The target is a response regulator receiver domain-containing protein from Flavobacteriaceae, and the sequence used here may be just one domain of it. The binder, an antibody Fv, sits on a site where exposed loops run beside a partly hydrophobic helical surface.

Target sequence: MIHMKKMKIAIVDDNIVFRKLTKIAIEHSDSKDVEVLLFENGQEAFDYIKTYIEDKEQLPKVILLDLNMPVMDGWQFLEETLPINKSHSLNLVIYIVSSSNNDEDIERAKTLSDVKGYLVKPINITQINSLIAELQ

Starting Fv: VH: EVQLVESGGGLVQPGRSLRLSCTTSGFDFNDFYMSWFRQAPGKGLEWVGFIRNIFDSSTAEYAAFVKGRFTISRDDSRSIAYLQMTSLKPEDTAVYYCSRLDDLYAYFDYWGQGTLVTVSS VL: DILMTQTPLSLSVTPGQPASISCKSSQSSVFKFGNNDTYWYLQKPGQSPQLLIYETSKRASGVPERFSGSGSGTDFTLKIRRVEAEDVGVYYCMQQFGVTFTFGQGTKVEIK

Predicted structure:
Amino acid sequence: MIHMKKMKIAIVDDNIVFRKLTKIAIEHSDSKDVEVLLFENGQEAFDYIKTYIEDKEQLPKVILLDLNMPVMDGWQFLEETLPINKSHSLNLVIYIVSSSNNDEDIERAKTLSDVKGYLVKPINITQINSLIAELQ
Amino acid sequence: EVQLVESGGGLVQPGRSLRLSCTTSGFDFNDFYMSWFRQAPGKGLEWVGFIRNIFDSSTAEYAAFVKGRFTISRDDSRSIAYLQMTSLKPEDTAVYYCSRLDDLYAYFDYWGQGTLVTVSS
Amino acid sequence: DILMTQTPLSLSVTPGQPASISCKSSQSSVFKFGNNDTYWYLQKPGQSPQLLIYETSKRASGVPERFSGSGSGTDFTLKIRRVEAEDVGVYYCMQQFGVTFTFGQGTKVEIK
């Protein structure tokens, strides 16, 4: 029996239509063997990470993170998650996918080594698929 | 079934203001960004700006030539987008189009028929 | 400022013959901190623009197979394999750069 392991990608965004369409677009890429996890806000994503903190196979390798969300926004999520990413060597890679185009948010993101990019909405799904392909 | 209809165009004097409306139907307006374009008589297309949906706090982005003179807004309860133009100049004379903007593929798939704005003395 | 340059600006084609339109951008987009893709629009006489091509090479719904797009970097091409009378109009390339959108000047296609 050959066991094929899929790379997990998390989408953390409060827009249900955007989450579902982005998942479909990623999963239908010809060159990828990926699984997409969906979270409505930072709290859901953080709770998932805490639940599987000792089972890294269940954790996403890549997190596409919105900034403006209810309950726990993207900055709060980063504040809670990045220390755990370091202390438990989770190797989570974060791309911010946000409507915020202001220089303060972009410069703040650049100070965080775990944040590998900042994509401003409206996004281009081809660009996201290229990022994913580079990490495989 | 997807429809966008621009209205509010007309003849205005330089320095005055005008508000255009984009009335939509046949799709879930709340899921889309909305964009404005213009085309001066005999000239090419030019992007004016867009407004994001309510999930992205309805923030707007503008082309450089706007320089604070135009404001895009939306009324989600009525499925209408607006272009408020102030300090109008003769070079703003154009047919103005609205289109919906898909935030995942960043394209403009449906356009209205346009409304003519003429800025002249 | 980003410029999109189309060539030719005007094209007169015998029905059934191929047509090719070039679009060059003054700079390439950076995918990590920007968005990029090339789009083609057709504006038929007296009509609003209509989307032909998105993601450089994908045809929009209802667009005939005779239209194809290609390119990479700063150079992009729209081809019409066999021009038909209904294909007359002005063709625009467009590209996204971050949160802004820029059109080329347009290429007028006529039947001779």
């Amino acid at each position: 029996m050959i066991h094929m392991k899929k790379m997990k990608i998390a989408i953390v965004d409060d827009n249900i239509v955007f989450r579902k369409l982005t998942k479909i677009a990623i999963e239908h890429s010809d060159s990828k063997d990926v699984e997409v996890l969906l979270f409505e806000n930072g709290q859901e994503a953080f709770d998932y990470i805490k639940t599987y903190i000792e089972d890294k196979e269940q954790l996403p390798k890549v997190i596409l993170l919105d900034l403006n969300m209810p309950v726990m926004d993207g900055w709060q999520f980063l504040e809670e998650t990045l220390p755990i990413n370091k202390s438990h060597s989770l190797n989570l890679v974060i791309y911010i996918v946000s409507s915020s185009n202001n220089d303060e948010d972009i410069e703040r993101a650049k100070t965080l080594s775990d944040v590998k990019g900042y994509l401003v909405k409206p996004i281009n799904i081809t660009q996201i698929n290229s990022l994913i392909a580079e990490l495989q | 079934e997807v429809q966008l209809v621009e209205s509010g165009g007309g003849l205005v004097q330089p320095g005055r203001s005008l508000r255009l409306s984009c009335t939509t139907s046949g799709f879930d307006f709340n899921d889309f960004y909305m964009s404005w374009f213009r085309q001066a008589p005999g000239k090419g297309l030019e992007w004016v700006g867009f407004i994001r949906n309510i999930f992205d706090s309805s923030t707007a982005e503008y082309a450089a030539f706007v320089k604070g003179r135009f404001t895009i807004s939306r009324d989600d309860s009525r499925s209408i987008a607006y272009l408020q133009m102030t300090s109008l100049k003769p070079e703003d004379t154009a047919v103005y189009y609205c289109s919906r903007l898909d935030d995942l593929y960043a394209y403009f798939d449906y356009w209205g028929q346009g409304t003519l704005v003429t800025v002249s003395s | 400022d980003i410029l999109m340059t189309q060539t030719p600006l005007s094209l007169s084609v015998t029905p059934g013959q191929p047509a090719s339109i070039s679009c060059k951008s003054s700079q390439s987009s950076v995918f990590k901190f920007g968005n990029n893709d090339t789009y083609w629009y057709l504006q038929k006489p007296g009509q609003s623009p209509q989307l032909l091509i998105y993601e450089t090479s994908k045809r929009a719904s209802g667009v005939p197979e005779r239209f194809s797009g290609s390119g990479s970097g700063t150079d992009f091409t729209l081809k019409i394999r066999r021009v038909e009378a209904e294909d007359v109009g002005v063709y625009y390339c467009m590209q996204q750069f971050g949160v802004t959108f820029t059109f080329g000047q347009g290429t007028k296609v006529e039947i001779k």

Numbering is sequential along each chain rather than by an antibody scheme. Binder residues carry VH or VL, and unprefixed residues are the target's. At the start, the Fv gathers around the Lys121 to Asn124 loop, with CDR-H3 reaching toward Phe18, Leu21 and Thr22, and CDR-H2 toward Asn15 and Ser99. Every structure and outcome here is a computed prediction, not a laboratory measurement.

## Design 1: VL Q96E

VL Gln96 in CDR-L3 hydrogen bonds to the Pro122 backbone. Changing it to glutamate is predicted to be strongly damaging, and the complex cannot be placed reliably. Glutamate has no amide to donate a hydrogen bond, so it probably leaves a negative charge facing a carbonyl oxygen.

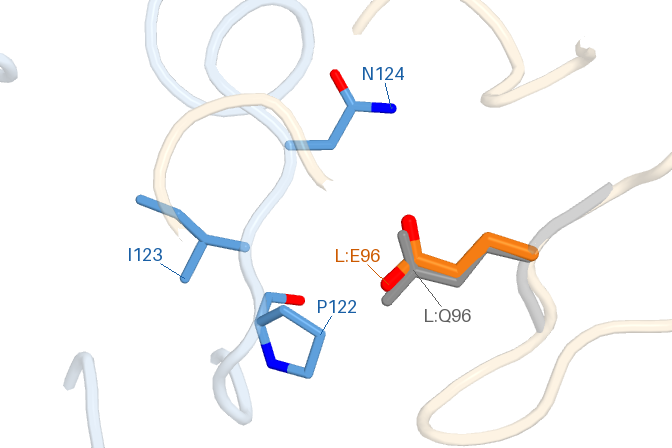
VL Q96E laid onto the earlier pose, with the old side chain gray, the new one orange, and target Pro122, Ile123 and Asn124 blue. In every panel, a dashed line is a polar contact in that particular model; a bond that most other predictions lack is treated as absent in the text.

## Design 2: VH R52G

VH Arg52 in CDR-H2 rests on Ser99 and hydrogen bonds to the Ser99 and Lys121 backbones. Glycine here is predicted to be severely damaging. No trustworthy pose emerges, plausibly because the arginine ties the Fv to both target loops.

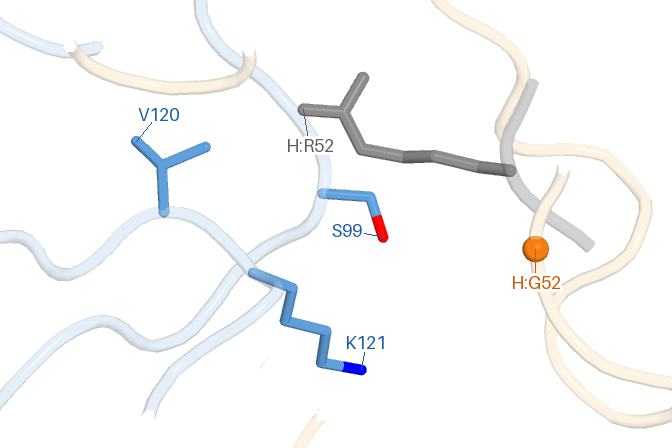
VH R52G beside Ser99, Val120 and Lys121.

## Design 3: VH D103F

VH Asp103 in CDR-H3 lies against Phe18 and Pro122, and its backbone hydrogen bonds to that of Ile123. Phenylalanine is predicted to be advantageous, and this design becomes the running best. The ring meets Val17 and Phe18, a greasy patch that likely suits an aromatic group better than a carboxylate.

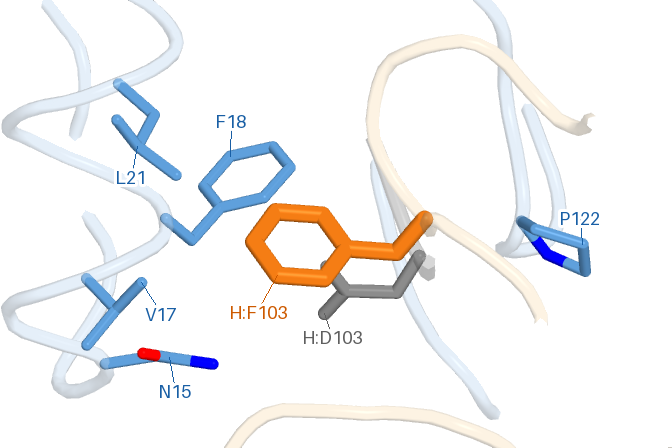
VH D103F among Val17, Phe18, Leu21 and Pro122.

## Design 4: VH S57L/L104G

VH Ser57 in CDR-H2 grazes Asn68, while VH Leu104 in CDR-H3 contacts Leu21, Thr22 and Ile125 and shares a backbone hydrogen bond with Ile125. The pair of mutations is predicted to be damaging. VH Leu57 settles against Asn68, but VH Gly104 only brushes Ile123. Lost hydrophobic packing is the likelier cause, though the mutations are not separated.

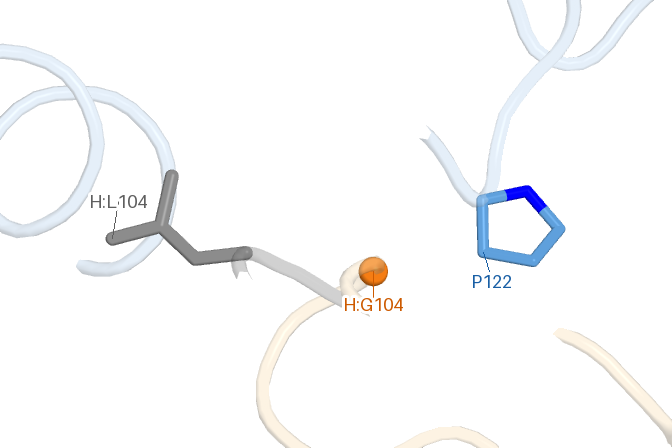
VH L104G near Pro122, with the old binder laid onto the new pose.

## Design 5: VL F33Y/G98F

VL Phe33 in CDR-L1 touches Tyr95 and Leu131, and VL Gly98 in CDR-L3 has no consistent partner. These mutations are predicted to be tolerated, leaving the running best unchanged. VL Tyr33 shifts to Gly117, and VL Phe98 reaches Asn101 and Val120, so gains and losses may cancel.

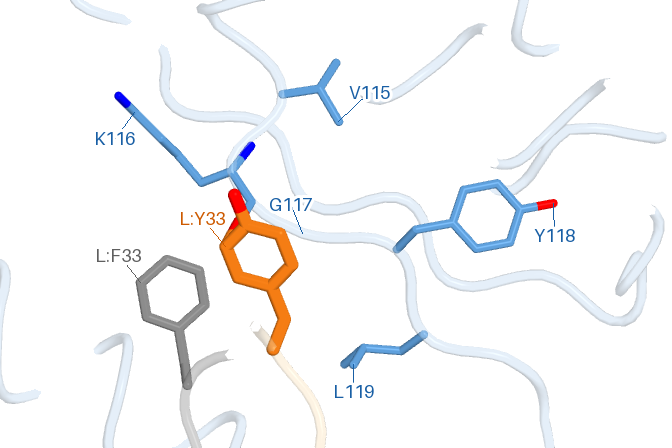
VL F33Y near Lys116, Gly117 and Tyr118, with the old binder laid onto the new pose.

## Design 6: VH R52Y

Tyrosine replaces VH Arg52, the link to the Ser99 and Lys121 backbones. This is predicted to be damaging. The tyrosine keeps those hydrogen bonds and adds packing against Lys121, so the contacts do not explain the loss. Arginine's charge or flexibility may matter.

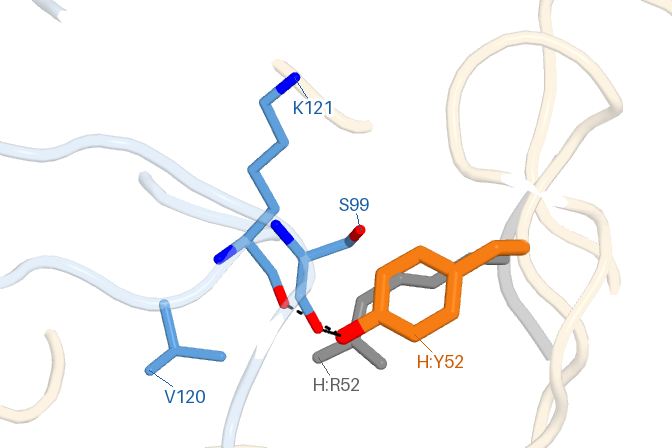
VH R52Y beside Ser99, Val120 and Lys121.

## Design 7: VH F55G

VH Phe55 in CDR-H2 leans on Asn15. Removing its side chain is predicted to be advantageous, and the mutation joins the running best. The glycine hardly reaches Asn15, while VH Asp56 moves its packing from Ser99 to Lys121, nearing the like-charged Asp13, and VH Asp31 picks up Leu21. Perhaps shedding a bulky ring beside a polar residue lets the loop settle better.

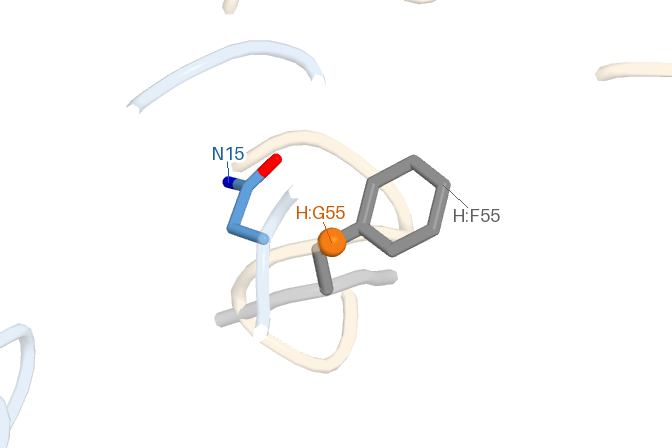
VH F55G next to Asn15.

## Design 8: VH F103V/VL F101L

VH Phe103 now covers Val17, Phe18, Leu21 and Pro122 and makes a backbone hydrogen bond with Ile123. VL Phe101 in CDR-L3 also touches Pro122. Shrinking both is predicted to be damaging. VH Val103 merely skims Pro122 and Ile123, and VL Leu101 keeps no stable contact. Both seem too small to fill their space, and either could be responsible.

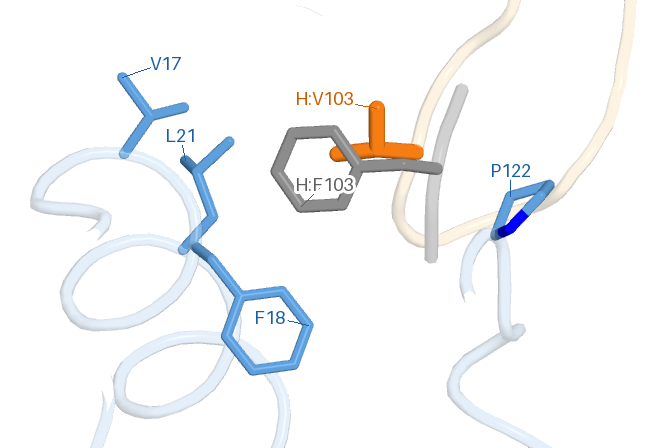
VH F103V facing Val17, Phe18, Leu21 and Pro122.

## Design 9: VH L104Y

VH Leu104 nestles among Leu21, Thr22, Ile123 and Ile125, with its backbone bonded to Ile125. Tyrosine is predicted to be strongly damaging. It contacts Ala25 instead, and the CDR-H3 backbone bonds to Ile123 and Ile125 disappear. The ring is probably too large for this recess and displaces the loop.

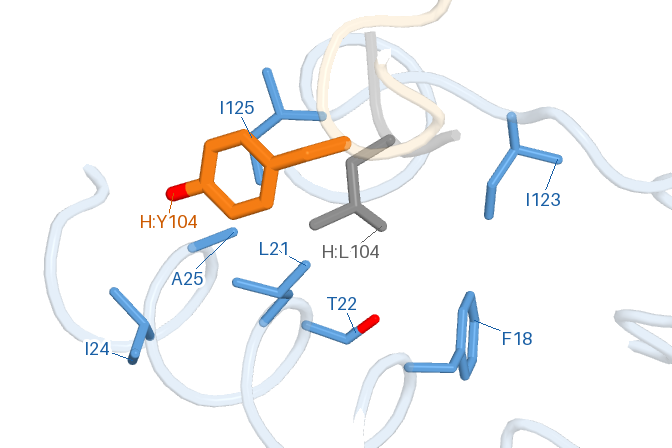
VH L104Y among Leu21, Thr22, Ala25, Ile123 and Ile125.

## Design 10: VH R52T/VL F33Y

VH Arg52 holds the Ser99 and Lys121 backbones, and VL Phe33 lies against the target's Ile106 in the current model. Together the mutations are predicted to be damaging. VH Thr52 falls out of steady contact, while VL Tyr33 meets Tyr95, Lys116 and Leu131. Earlier designs point to the missing arginine, although this one cannot isolate it.

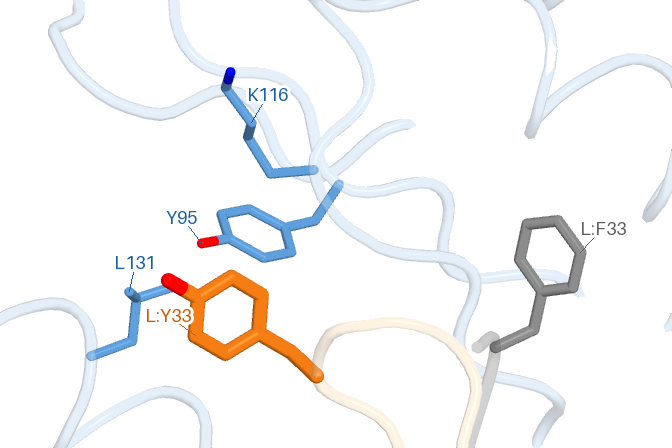
VL F33Y near Tyr95, Lys116 and Leu131, with the old binder laid onto the new pose.

## Design 11: VH A106T/VL D37L

VH Ala106 in CDR-H3 touches Pro122, and VL Asp37 in CDR-L1 hydrogen bonds to Asn124. The combination is predicted to be advantageous, and both mutations enter the running best.

VH Thr106 keeps Pro122 and adds packing and a hydrogen bond at Asn124, while VL Leu37 trades its hydrogen bond for packing against Asn124 and Thr126. The VH Tyr105 backbone also bonds to Asn124, and VL Phe31 gains Leu119 and Gln127, though some VH packing elsewhere is lost. The pair may enclose Asn124 more snugly while keeping its amide satisfied, but neither mutation can be credited alone.

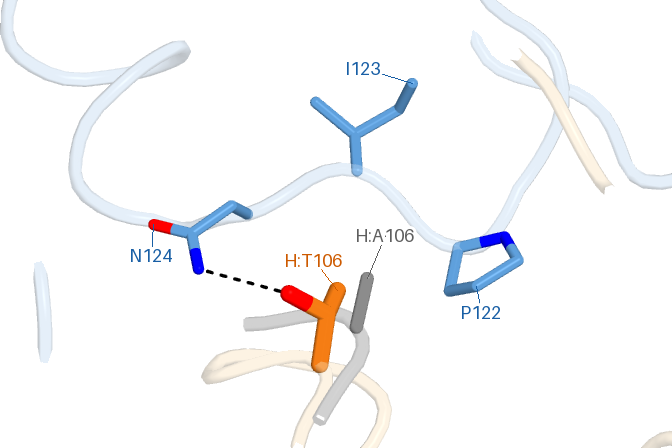
VH A106T beside Pro122, Ile123 and Asn124.

## Design 12: VL F31Q

VL Phe31 in CDR-L1 spans Leu119, Gln127 and Leu131. Glutamine is predicted to be tolerated and is not carried forward. It hydrogen bonds to Gln127, which may compensate for the lost packing.

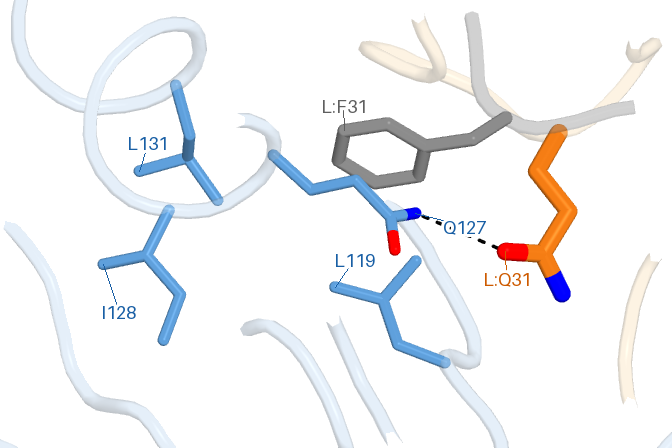
VL F31Q near Leu119, Gln127 and Leu131.

## Design 13: VL F31N/K32P

VL Phe31 again starts on Leu119, Gln127 and Leu131, while VL Lys32 just reaches Tyr95 and Lys116. The double mutation is predicted to be tolerated, and the running best stands. VL Asn31 touches Gln127, VL Pro32 takes over Leu119, and VL Phe33 exchanges Glu134 for Gln127. This part of CDR-L1 seems able to redistribute its contacts at little cost.

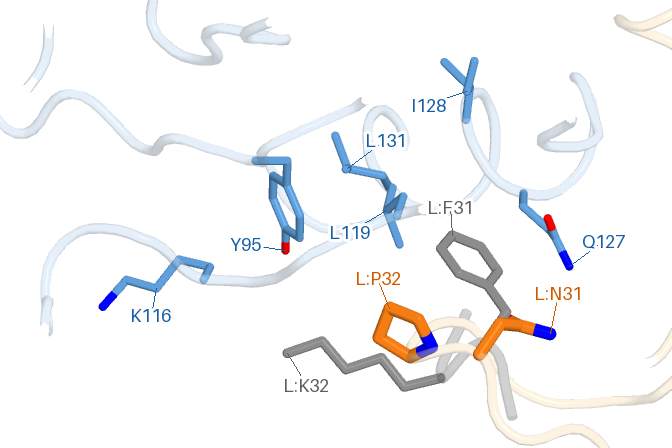
VL F31N/K32P near Tyr95, Lys116, Leu119 and Gln127.

## Design 14: VH L104I

VH Leu104 sits against Leu21 and Thr22, its backbone bonded to Ile125. Isoleucine is predicted to be tolerated, without displacing the running best. It preserves those interactions and adds packing with Ile125, while VH Phe103 loses Leu21. An aliphatic side chain of the same size apparently fits about as well.

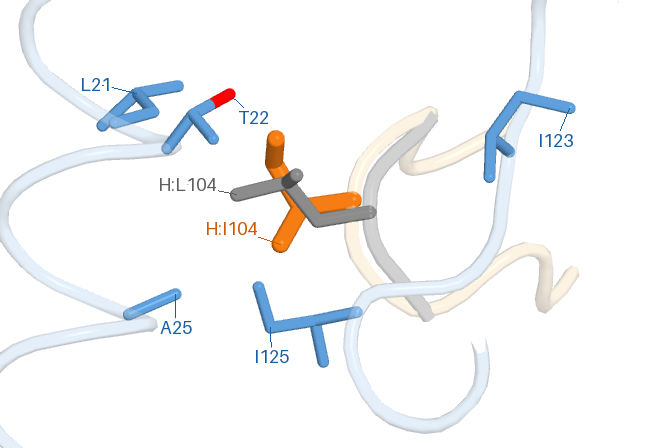
VH L104I among Leu21, Thr22, Ile123 and Ile125.

## Design 15: VH Y105I/VL S29D

VH Tyr105 in CDR-H3 rests on Ile125 and bonds to Asn124 through its backbone, while VL Ser29 in CDR-L1 grazes Gln127. The pair is predicted to be severely damaging. Neither new residue holds a contact, and VH Thr106 lets go of Asn124 as VH Phe103 regains Pro122 and Ile123. A rearranged CDR-H3 is a plausible cause, but the new VL charge could contribute.

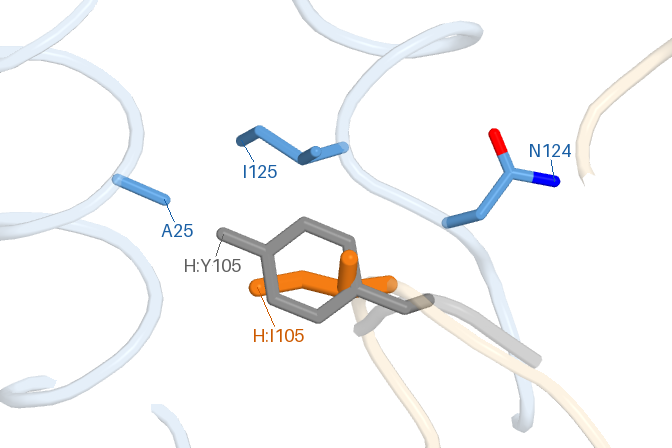
VH Y105I near Ala25, Asn124 and Ile125.

## Design 16: VL K32Q

VL Lys32 makes only glancing contact with Tyr95 and Lys116. Glutamine is predicted to be tolerated and is not kept. It touches the same residues just as lightly, suggesting that the charge matters little here.

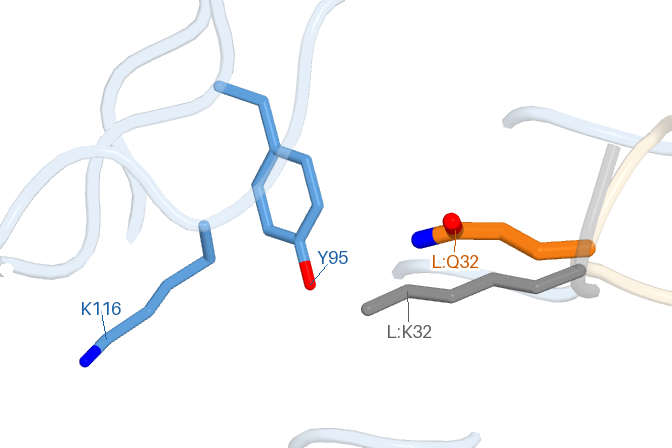
VL K32Q beside Tyr95 and Lys116.

## Design 17: VH R52Y

In the running best, VH Arg52 contacts Ser99 and hydrogen bonds to the Lys121 backbone. Tyrosine in this background is predicted to be strongly damaging. Both interactions survive and packing against Lys121 is added, so again the contacts give no explanation. One possibility is that arginine's positive charge offsets the close approach of VH Asp56 to Asp13.

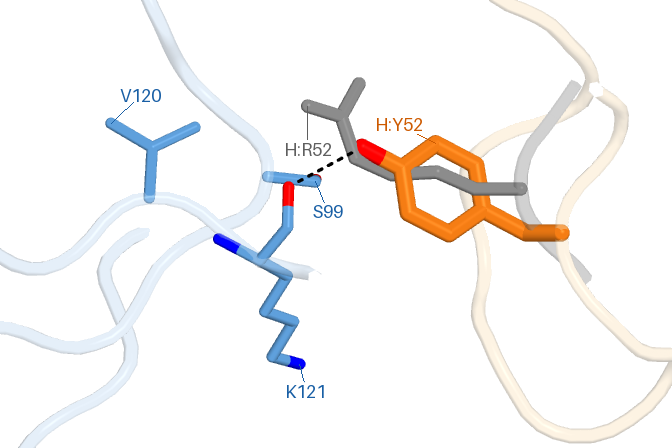
VH R52Y with Ser99, Val120 and Lys121.

## The overall best

Design 11 is the best overall, carrying VH F55G/D103F/A106T and VL D37L. It is predicted to be far better than the starting Fv, and its interface is modelled with confidence.

Final Fv: VH: EVQLVESGGGLVQPGRSLRLSCTTSGFDFNDFYMSWFRQAPGKGLEWVGFIRNIGDSSTAEYAAFVKGRFTISRDDSRSIAYLQMTSLKPEDTAVYYCSRLDFLYTYFDYWGQGTLVTVSS VL: DILMTQTPLSLSVTPGQPASISCKSSQSSVFKFGNNLTYWYLQKPGQSPQLLIYETSKRASGVPERFSGSGSGTDFTLKIRRVEAEDVGVYYCMQQFGVTFTFGQGTKVEIK

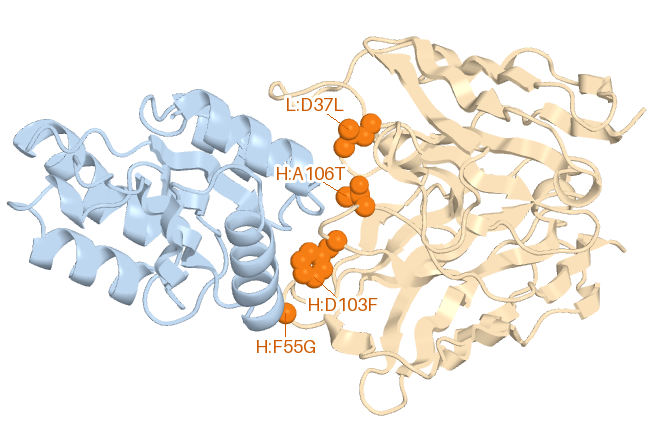
The final complex, with the target pale blue, the binder pale orange and the side chains that differ from the start as orange spheres.

## What this target wants

The predictions favor a binder that surrounds the Lys121 to Asn124 loop with well-matched polar groups: arginine at VH 52 for the Lys121 backbone, and glutamine at VL 96 for the Pro122 backbone. Around Asn124, they favor threonine at VH 106 and leucine at VL 37 as a pair.

On the helical surface, they favor phenylalanine at VH 103 against Val17 and Phe18, and leucine or isoleucine at VH 104 against Leu21 and Thr22, with its backbone bonded to Ile125. Tyrosine at VH 105 is probably worth keeping, and glycine fares better than phenylalanine at VH 55. VL 31 to 33 accept several substitutions without gain.

The predictions argue against replacing VH Arg52, putting an acid at VL 96 or forcing a ring into VH 104. On the less direct evidence of paired mutations, they also disfavor shrinking the hydrophobic side chains at VH 103 to 105.